# Side chains at work: a minibinder for an ArsR-type protein

The target is an HTH arsR-type domain-containing protein from Bacillales.

Target sequence: MEDTNEMQQAVKIYKALGEPTRLKIALLLKKESDQCCSTLGEKLNSVAISTLSHHLKQMAESGLLTFRKEGTFIYYSLNVEAAEKYAPFLIK

Starting minibinder sequence: YLHLIDSKELADSIFIALKVAFAIRRRIRELEKMGEAGKDEVAKLRRDLTDFLNAAQIWANILKEIDDGFEKELRIIHRQIRELRDFLAQ

The predicted pose of the binder on its target:
């Protein structure tokens, strides 16, 4: 018996990870959690801020990232529960 | 950034992804038995399966690049990806 909700969650997460820039973002967040768009942009250097913001939103919508707002900044971290289940190499 | 990846954990993650991909294939086959009623969901799941296989291939390429000790696992992974791509070509 299949769990359709788990299949849908996995699809969103693997789609988010199926692009080289988004994979780099995930690995940067593995190294250091709780990073905002500008900090990640400095580390990625060659990616426009608007493109990076779009990637981060897509990754958060998939459930791969969690976020918190502090003033006007949004800080992203890996969703540990989701990564443990679908992509353990991102946290272990 | 590749130095951040443990090879065993990456191999494990690829097999997790492929297990889900085979579940998608099973669901597609079930829905195809419904004919027209399942047509839209089949189309969606076929696109989802394609995205899965693209991601799994990227991860497999990385595993091959960072660790020569996983050739047996890579043979299994490549066989499973090929099987699922053949299914999508039908």
């Amino acid at each position: 018996m299949e769990d359709t909700n788990e299949m849908q969650q996995a699809v969103k997460i693997y789609k988010a990870l199926g692009e080289p820039t988004r994979l780099k973002i995930a690995l940067l967040l593995k190294k250091e959690s709780d990073q905002c768009c500008s900090t990640l942009g400095e580390k990625l250097n060659s990616v426009a801020i608007s493109t990076l913001s779009h990637h981060l939103k897509q990754m958060a919508e998939s459930g791969l990232l969690t976020f918190r707002k502090e003033g006007t900044f949004i800080y992203y971290s890996l969703n540990v529960e989701a990564a443990e289940k679908y992509a353990p190499f991102l946290i272990k | 950034y590749l130095h951040l990846i443990d090879s065993k954990e990456l191999a494990d993650s690829i097999f997790i992804a492929l297990k889900v991909a085979f579940a998608i294939r099973r669901r597609i086959r079930e829905l195809e038995k419904m004919g027209e009623a399942g047509k839209d969901e089949v189309a969606k799941l076929r696109r989802d399966l394609t995205d899965f296989l693209n991601a799994a291939q990227i991860w497999a390429n990385i595993l091959k690049e960072i660790d020569d000790g996983f050739e047996k696992e890579l043979r299994i992974i490549h066989r499973q990806i090929r099987e699922l791509r053949d299914f999508l070509a039908q």

Every structure and binding outcome here is a computed prediction, and none is a measurement.

## 1. Leu10 to Lys

Problem: The template, meaning the best design so far, is at first the starting sequence. What happens on mutating Leu10 to Lys in the binder's first helix?

Solution: Predicted affinity falls steeply. Leu10 rests against target Phe89, and with lysine there the binder cannot be placed reliably. A charged side chain is probably a poor partner for that aromatic ring.

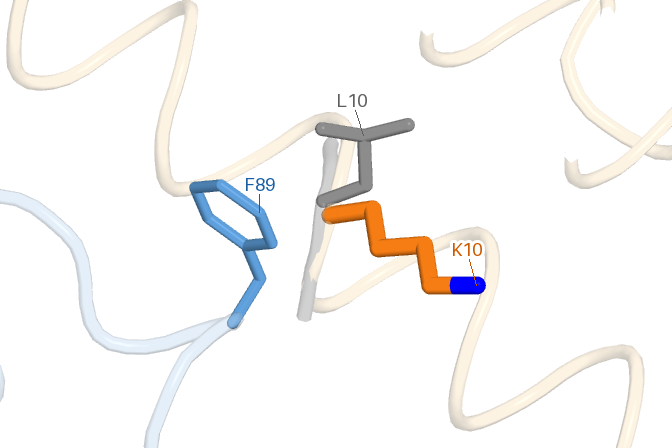
Leu10 to Lys beside target Phe89, with the old side chain in gray, the new one in orange and the target in blue. Dashes in these pictures mark polar contacts in a single prediction; only those that persist from model to model count as bonds in the text.

## 2. Leu10 to Lys, Phe52 to Arg

Problem: What if Leu10 to Lys is joined by Phe52 to Arg in helix 2?

Solution: This candidate scores far below the template. Phe52 normally covers target Ala10, Val11 and Tyr14, but no dependable binding mode emerges here. Arginine seems ill suited to that nonpolar patch, though Lys10 alone is enough for a large drop.

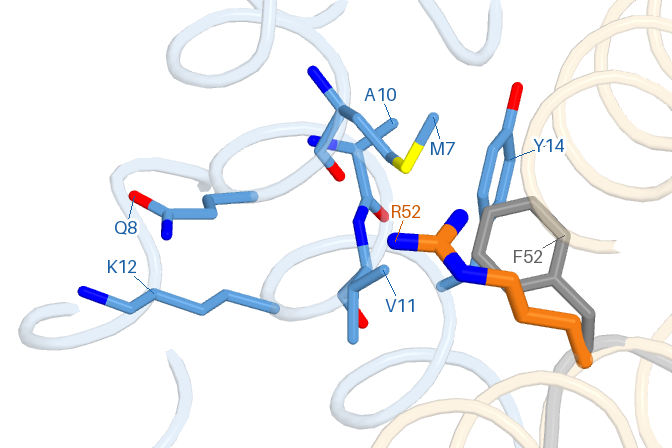
Phe52 to Arg, overlaid on the template's pose, near target Ala10, Val11 and Tyr14.

## 3. Ile16 to Trp, Ala23 to Leu

Problem: How does helix 1 take two enlargements, Ile16 to Trp and Ala23 to Leu?

Solution: The pair is predicted to weaken binding greatly. Ile16 lies against target Tyr86 and Pro88, whereas tryptophan trades Pro88 for Tyr14. Position 23 only grazes the target with either side chain. Binder Ile5 also loses target Phe89, and Ser13 loses target Ala87, suggesting that the added bulk disturbs the fit.

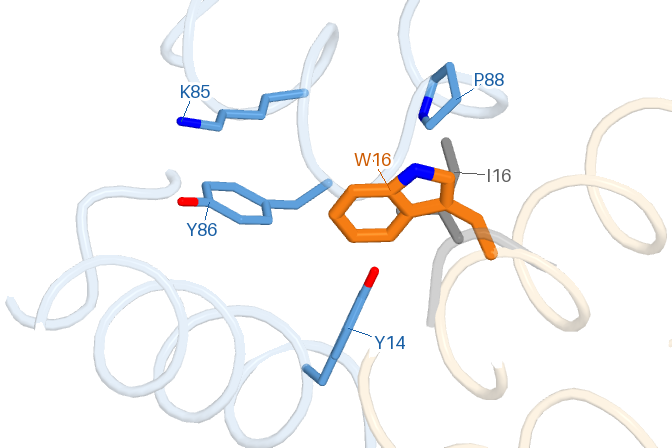
Ile16 to Trp with target Tyr14, Tyr86 and Pro88.

## 4. Ser13 to Tyr, Ile16 to Glu

Problem: Ser13 to Tyr and Ile16 to Glu sit about a turn apart in helix 1. What is their combined effect?

Solution: The result is a far poorer predicted binder. Tyrosine reaches target Tyr14 and Leu17 but gives up serine's hydrogen bond to the backbone of target Phe89. Glu16 finds no lasting partner to replace isoleucine's packing. The binder shifts, and its Ile5 and Leu10 both leave target Phe89. Either mutation could be responsible.

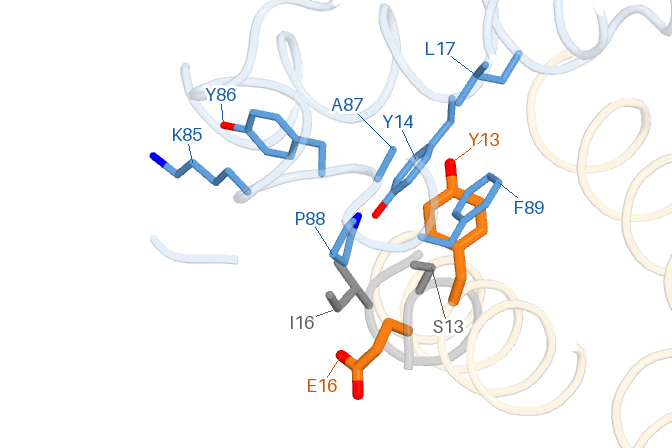
Ser13 to Tyr and Ile16 to Glu among target Tyr14, Leu17, Tyr86, Pro88 and Phe89.

## 5. Leu10 to Pro, Arg26 to Trp

Problem: What follows from Leu10 to Pro and Arg26 to Trp, both in helix 1?

Solution: Predicted affinity falls a long way, and the binder's placement becomes uncertain. In the template, Arg26 merely brushes target Glu2, while Leu10 meets target Phe89. Proline lacks the backbone hydrogen that helices use for bonding, making it the likelier cause, although it is not tested alone.

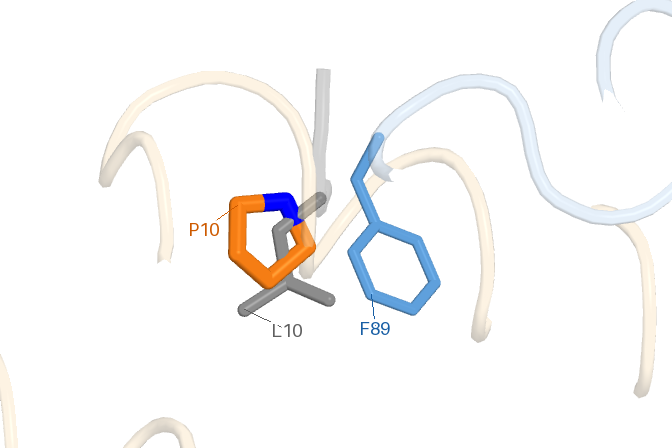
Leu10 to Pro next to target Phe89.

## 6. Tyr1 to Asp, Leu45 to Asp

Problem: Tyr1 to Asp in the opening loop and Leu45 to Asp in helix 2 each add a negative charge. How does the candidate fare?

Solution: It scores about level with the template, which is kept. Asp1 gives up tyrosine's contacts with target Lys24 and Leu27, so those appear dispensable. Position 45 has no persistent contact with the target before or after.

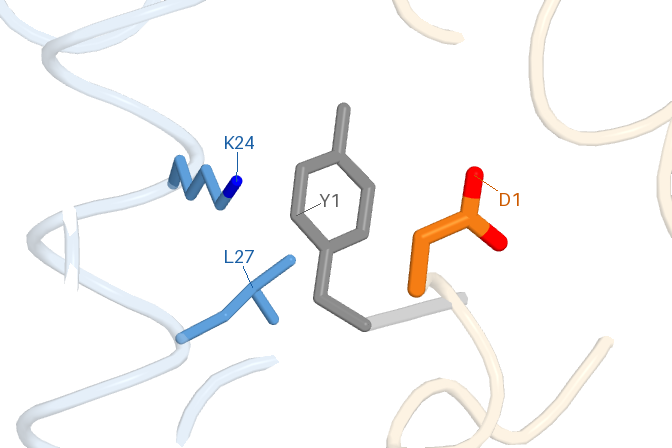
Tyr1 to Asp with target Lys24 and Leu27.

## 7. Asp51 to Leu

Problem: What does removing a charge from helix 2, through Asp51 to Leu, do?

Solution: Predicted affinity hardly moves, and Asp51 stays. Both side chains lie against target Lys15. Lysine has a hydrocarbon stem as well as a charged tip, which may explain why it accepts either neighbor.

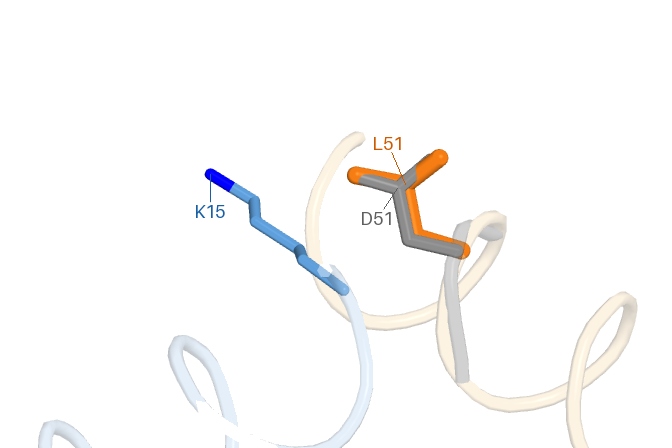
Asp51 to Leu beside target Lys15.

## 8. Trp59 to Ile

Problem: Trp59 to Ile swaps a large ring in helix 2 for a compact, branched side chain. Where does this candidate rank?

Solution: It is about as good a predicted binder as the template, and Trp59 is retained. Tryptophan spans target Tyr14, Leu17 and Phe89, while isoleucine keeps only Tyr14. Gains elsewhere may compensate: binder Ser13 adds a backbone hydrogen bond to target Tyr14 and touches target Pro88, and binder Arg27 meets target Met7.

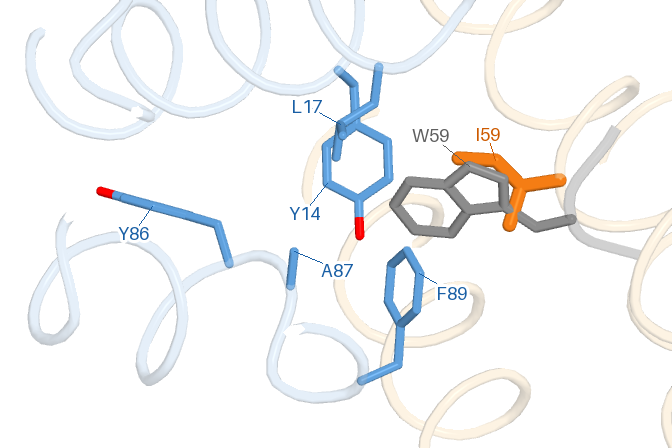
Trp59 to Ile among target Tyr14, Leu17 and Phe89.

## 9. Leu4 to Gln, Ser13 to Ala

Problem: What comes of pairing Leu4 to Gln in the opening loop with Ser13 to Ala in helix 1?

Solution: Binding is predicted to weaken sharply, and no trustworthy arrangement of the complex appears. In the template, Leu4 nestles against target Leu27 and Lys31, and Ser13 hydrogen bonds to the backbone of target Phe89. Glutamine is more polar than leucine and alanine has no hydroxyl, so either mutation could do the damage.

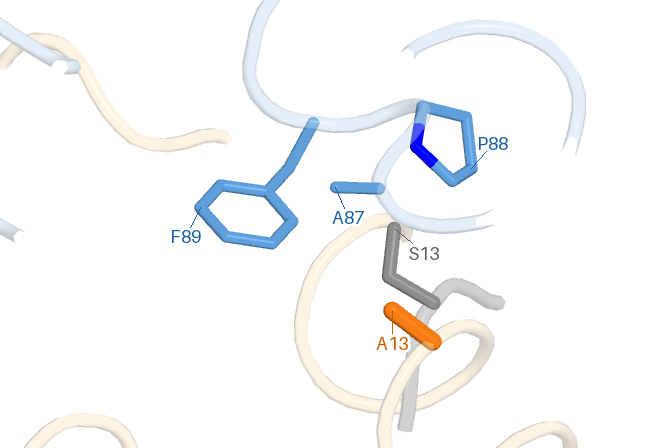
Ser13 to Ala with target Ala87, Pro88 and Phe89.

## 10. Tyr1 to Leu, Ile58 to Phe

Problem: Tyr1 to Leu takes a ring from the opening loop, and Ile58 to Phe adds one to helix 2. What is the net effect?

Solution: Predicted affinity rises, and both mutations enter the template. Leu1 keeps target Lys24 and Leu27 and adds Leu28. Where Ile58 touches only target Gly18, phenylalanine extends across Glu19, Pro20 and Leu23 too. Binder Trp59 also gains a hydrogen bond to the backbone of target Leu17. Broader packing probably helps, but the credit cannot be divided.

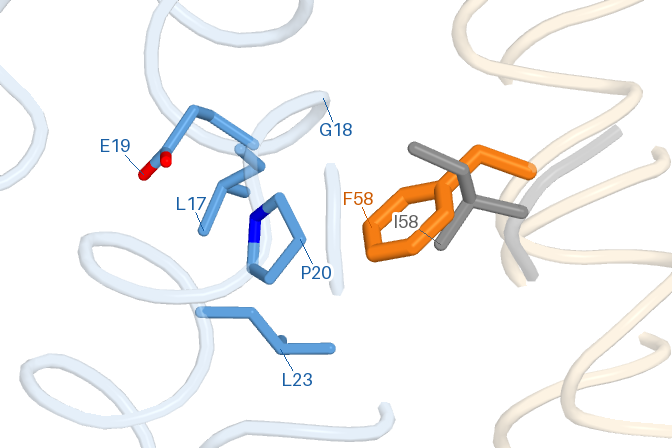
Ile58 to Phe with target Gly18, Glu19, Pro20 and Leu23.

## 11. Leu1 to Trp, Ser13 to Phe

Problem: How does the new template respond to two aromatic additions, Leu1 to Trp in the loop and Ser13 to Phe in helix 1?

Solution: The candidate scores below it. Trp1 exchanges target Leu27 for Lys43. Phe13 reaches target Tyr14 but cannot supply serine's hydrogen bond. Binder Leu4 loses its backbone hydrogen bond to target Lys30, and Ile5 and Leu10 part from target Phe89. That parting also occurs in candidate 4, hinting that a ring at position 13 crowds its neighbors.

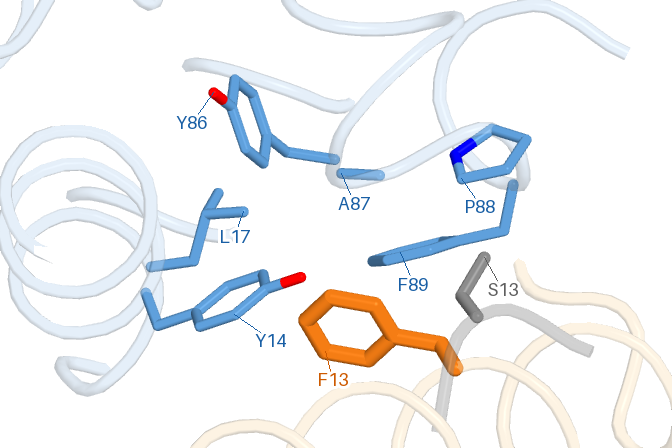
Ser13 to Phe among target Tyr14, Ala87 and Phe89.

## 12. Glu9 to Gln, Phe52 to Trp

Problem: What results from Glu9 to Gln in helix 1 together with Phe52 to Trp in helix 2?

Solution: Predicted affinity falls heavily. Gln9 preserves the contacts with target Phe89 and Lys92, and Trp52 keeps target Val11 and Tyr14 while losing Ala10. So small a difference does not explain the drop. Tryptophan may be too bulky, or glutamate's attraction to target Lys92 may be missed.

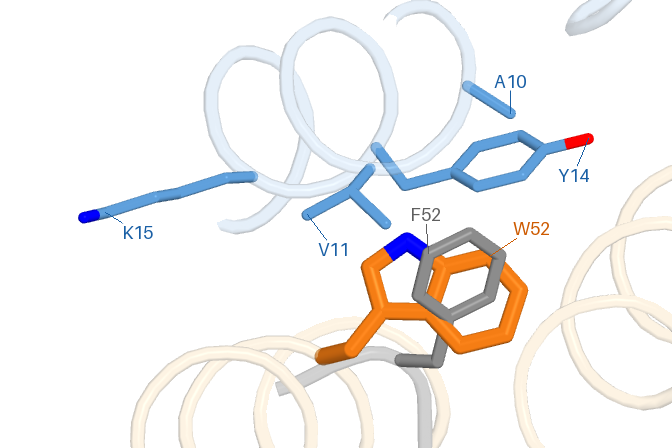
Phe52 to Trp near target Ala10, Val11, Tyr14 and Lys15.

## 13. Leu10 to Glu

Problem: What does a negative charge in helix 1, from Leu10 to Glu, do?

Solution: It makes a much poorer predicted binder. Glutamate only skims target Phe89, where leucine sits snugly. Both charges have now done badly as single mutations, which suggests that this site needs a largely nonpolar side chain.

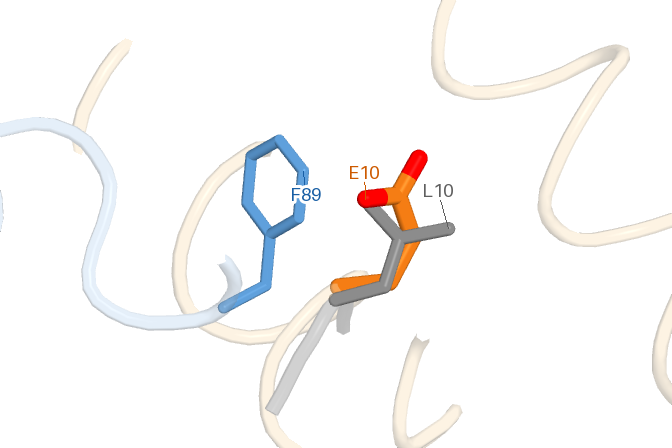
Leu10 to Glu beside target Phe89.

## 14. Ile24 to Tyr, Phe58 to Tyr

Problem: Ile24 to Tyr in helix 1 and Phe58 to Tyr in helix 2 each introduce a hydroxyl. How does the candidate compare?

Solution: Predicted affinity is essentially unchanged, so neither mutation is kept. Tyr24 stays on target Met7, adds a hydrogen bond to its backbone and reaches target Val11. Tyr58 covers the same residues as phenylalanine. Extra contacts do not always bring a net gain.

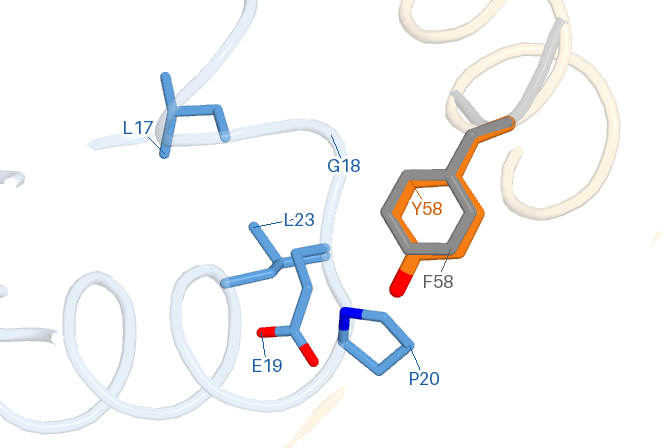
Phe58 to Tyr with target Gly18, Glu19, Pro20 and Leu23.

## 15. Ala55 to Thr

Problem: What is the effect of Ala55 to Thr, which puts a small polar branch in helix 2?

Solution: It is predicted to strengthen binding and joins the template. Alanine simply touches target Tyr14. Threonine keeps that contact, hydrogen bonds to the same residue's backbone and reaches target Gly18. Elsewhere, binder Lys44 gains a hydrogen bond to target Gln8, while Asp51 slips off target Lys15. The gain belongs to this one mutation, plausibly because it combines close packing with a well-placed hydroxyl.

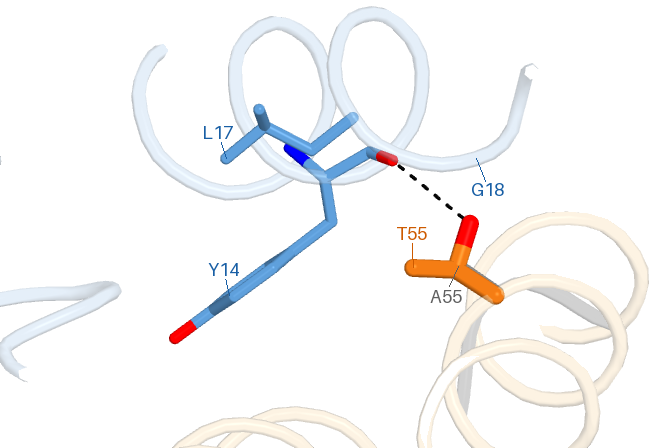
Ala55 to Thr with target Tyr14, Leu17 and Gly18.

## 16. Ala17 to Met, Phe52 to Val

Problem: Ala17 to Met enlarges a side chain in helix 1, while Phe52 to Val shrinks one in helix 2. How does the exchange turn out?

Solution: The candidate scores above the template and replaces it. Met17, like alanine, contacts target Tyr14, and Val52 holds target Val11 and Tyr14 but releases Ala10. Binder Val20 picks up target Ala10 and Tyr14, and Ser13 gains target Pro88, although Lys44 loses its hydrogen bond. Redistributing bulk around target Tyr14 may let the helices settle better, but neither mutation is tested alone.

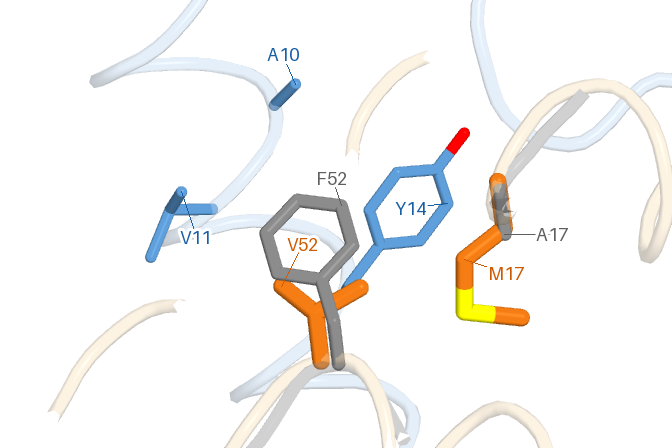
Phe52 to Val and Ala17 to Met around target Ala10, Val11 and Tyr14.

## 17. Glu9 to Ile, Phe58 to Leu

Problem: What do two aliphatic replacements, Glu9 to Ile in helix 1 and Phe58 to Leu in helix 2, bring?

Solution: Predicted affinity holds roughly steady, and the template stands. Ile9 keeps target Phe89 and Lys92 and adds Pro88, while Leu58 no longer reaches target Leu23. The two effects may cancel, or both may be small.

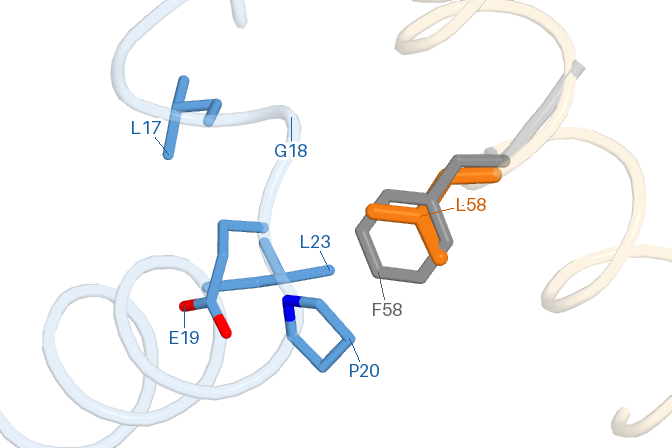
Phe58 to Leu near target Gly18, Glu19, Pro20 and Leu23.

## 18. Leu1 to Met, Leu10 to Tyr

Problem: Where does a candidate with Leu1 to Met in the loop and Leu10 to Tyr in helix 1 land?

Solution: It scores on a par with the template and is not adopted. Met1 retains target Lys24, Leu27 and Leu28. Tyr10 stays against target Phe89, although binder Ile5 loses that contact. An uncharged ring can apparently stand in for leucine where lysine and glutamate cannot.

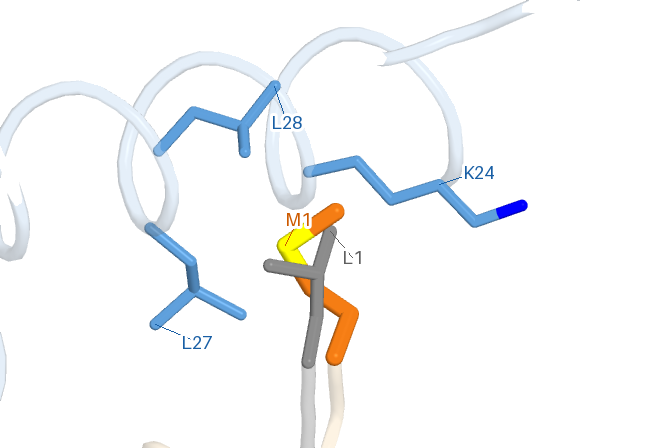
Leu1 to Met with target Lys24, Leu27 and Leu28.

## The best design and what the target wants

Candidate 16 is the best overall and a far better predicted binder than the start, with a confidently modelled interface. It carries Tyr1 to Leu, Ala17 to Met, Phe52 to Val, Ala55 to Thr and Ile58 to Phe.

Final sequence: LLHLIDSKELADSIFIMLKVAFAIRRRIRELEKMGEAGKDEVAKLRRDLTDVLNTAQFWANILKEIDDGFEKELRIIHRQIRELRDFLAQ

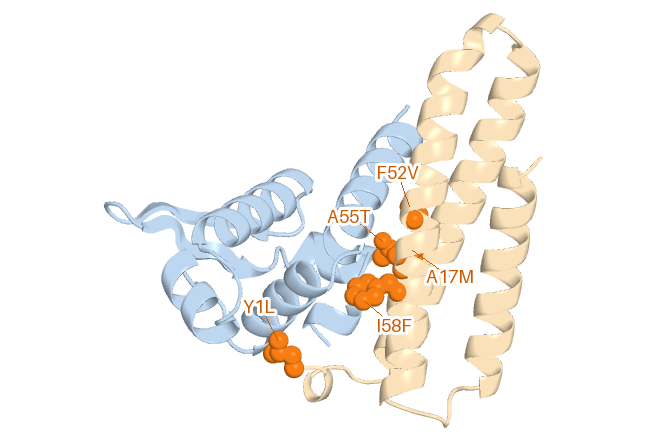
The whole final complex, with the target in pale blue, the binder in pale orange and the side chains that differ from the start as orange spheres.

The predictions favor a mostly nonpolar binder face with a few hydrogen bonds to the target's backbone. Around target Pro88 and Phe89, that means leucine or an uncharged ring such as tyrosine at binder position 10, supported by Ile5, Ile16 and the small, hydrogen-bonding Ser13. The evidence for positions 13 and 16 comes only from paired mutations.

Around target Tyr14, they favor binder Met17 and Val52 together, with Val20 alongside and Thr55 bonding to the backbone. Binder position 58 suits a broad side chain, such as phenylalanine, over target Gly18 to Pro20 and Leu23, with tyrosine and leucine tolerated in the pairs tried. Binder Leu1 and Leu4 cover target Leu27, Trp59 bonds to the backbone of target Leu17, and Asp48 and Asp51 form salt bridges with target Lys15, though positions 1, 51 and 59 each accept a quite different side chain in the starting design.

The predictions argue most clearly against a charge at binder position 10. With less certainty, they also disfavor proline there, glutamine at 4, alanine or an aromatic ring at 13, tryptophan or glutamate at 16, and tryptophan at 52.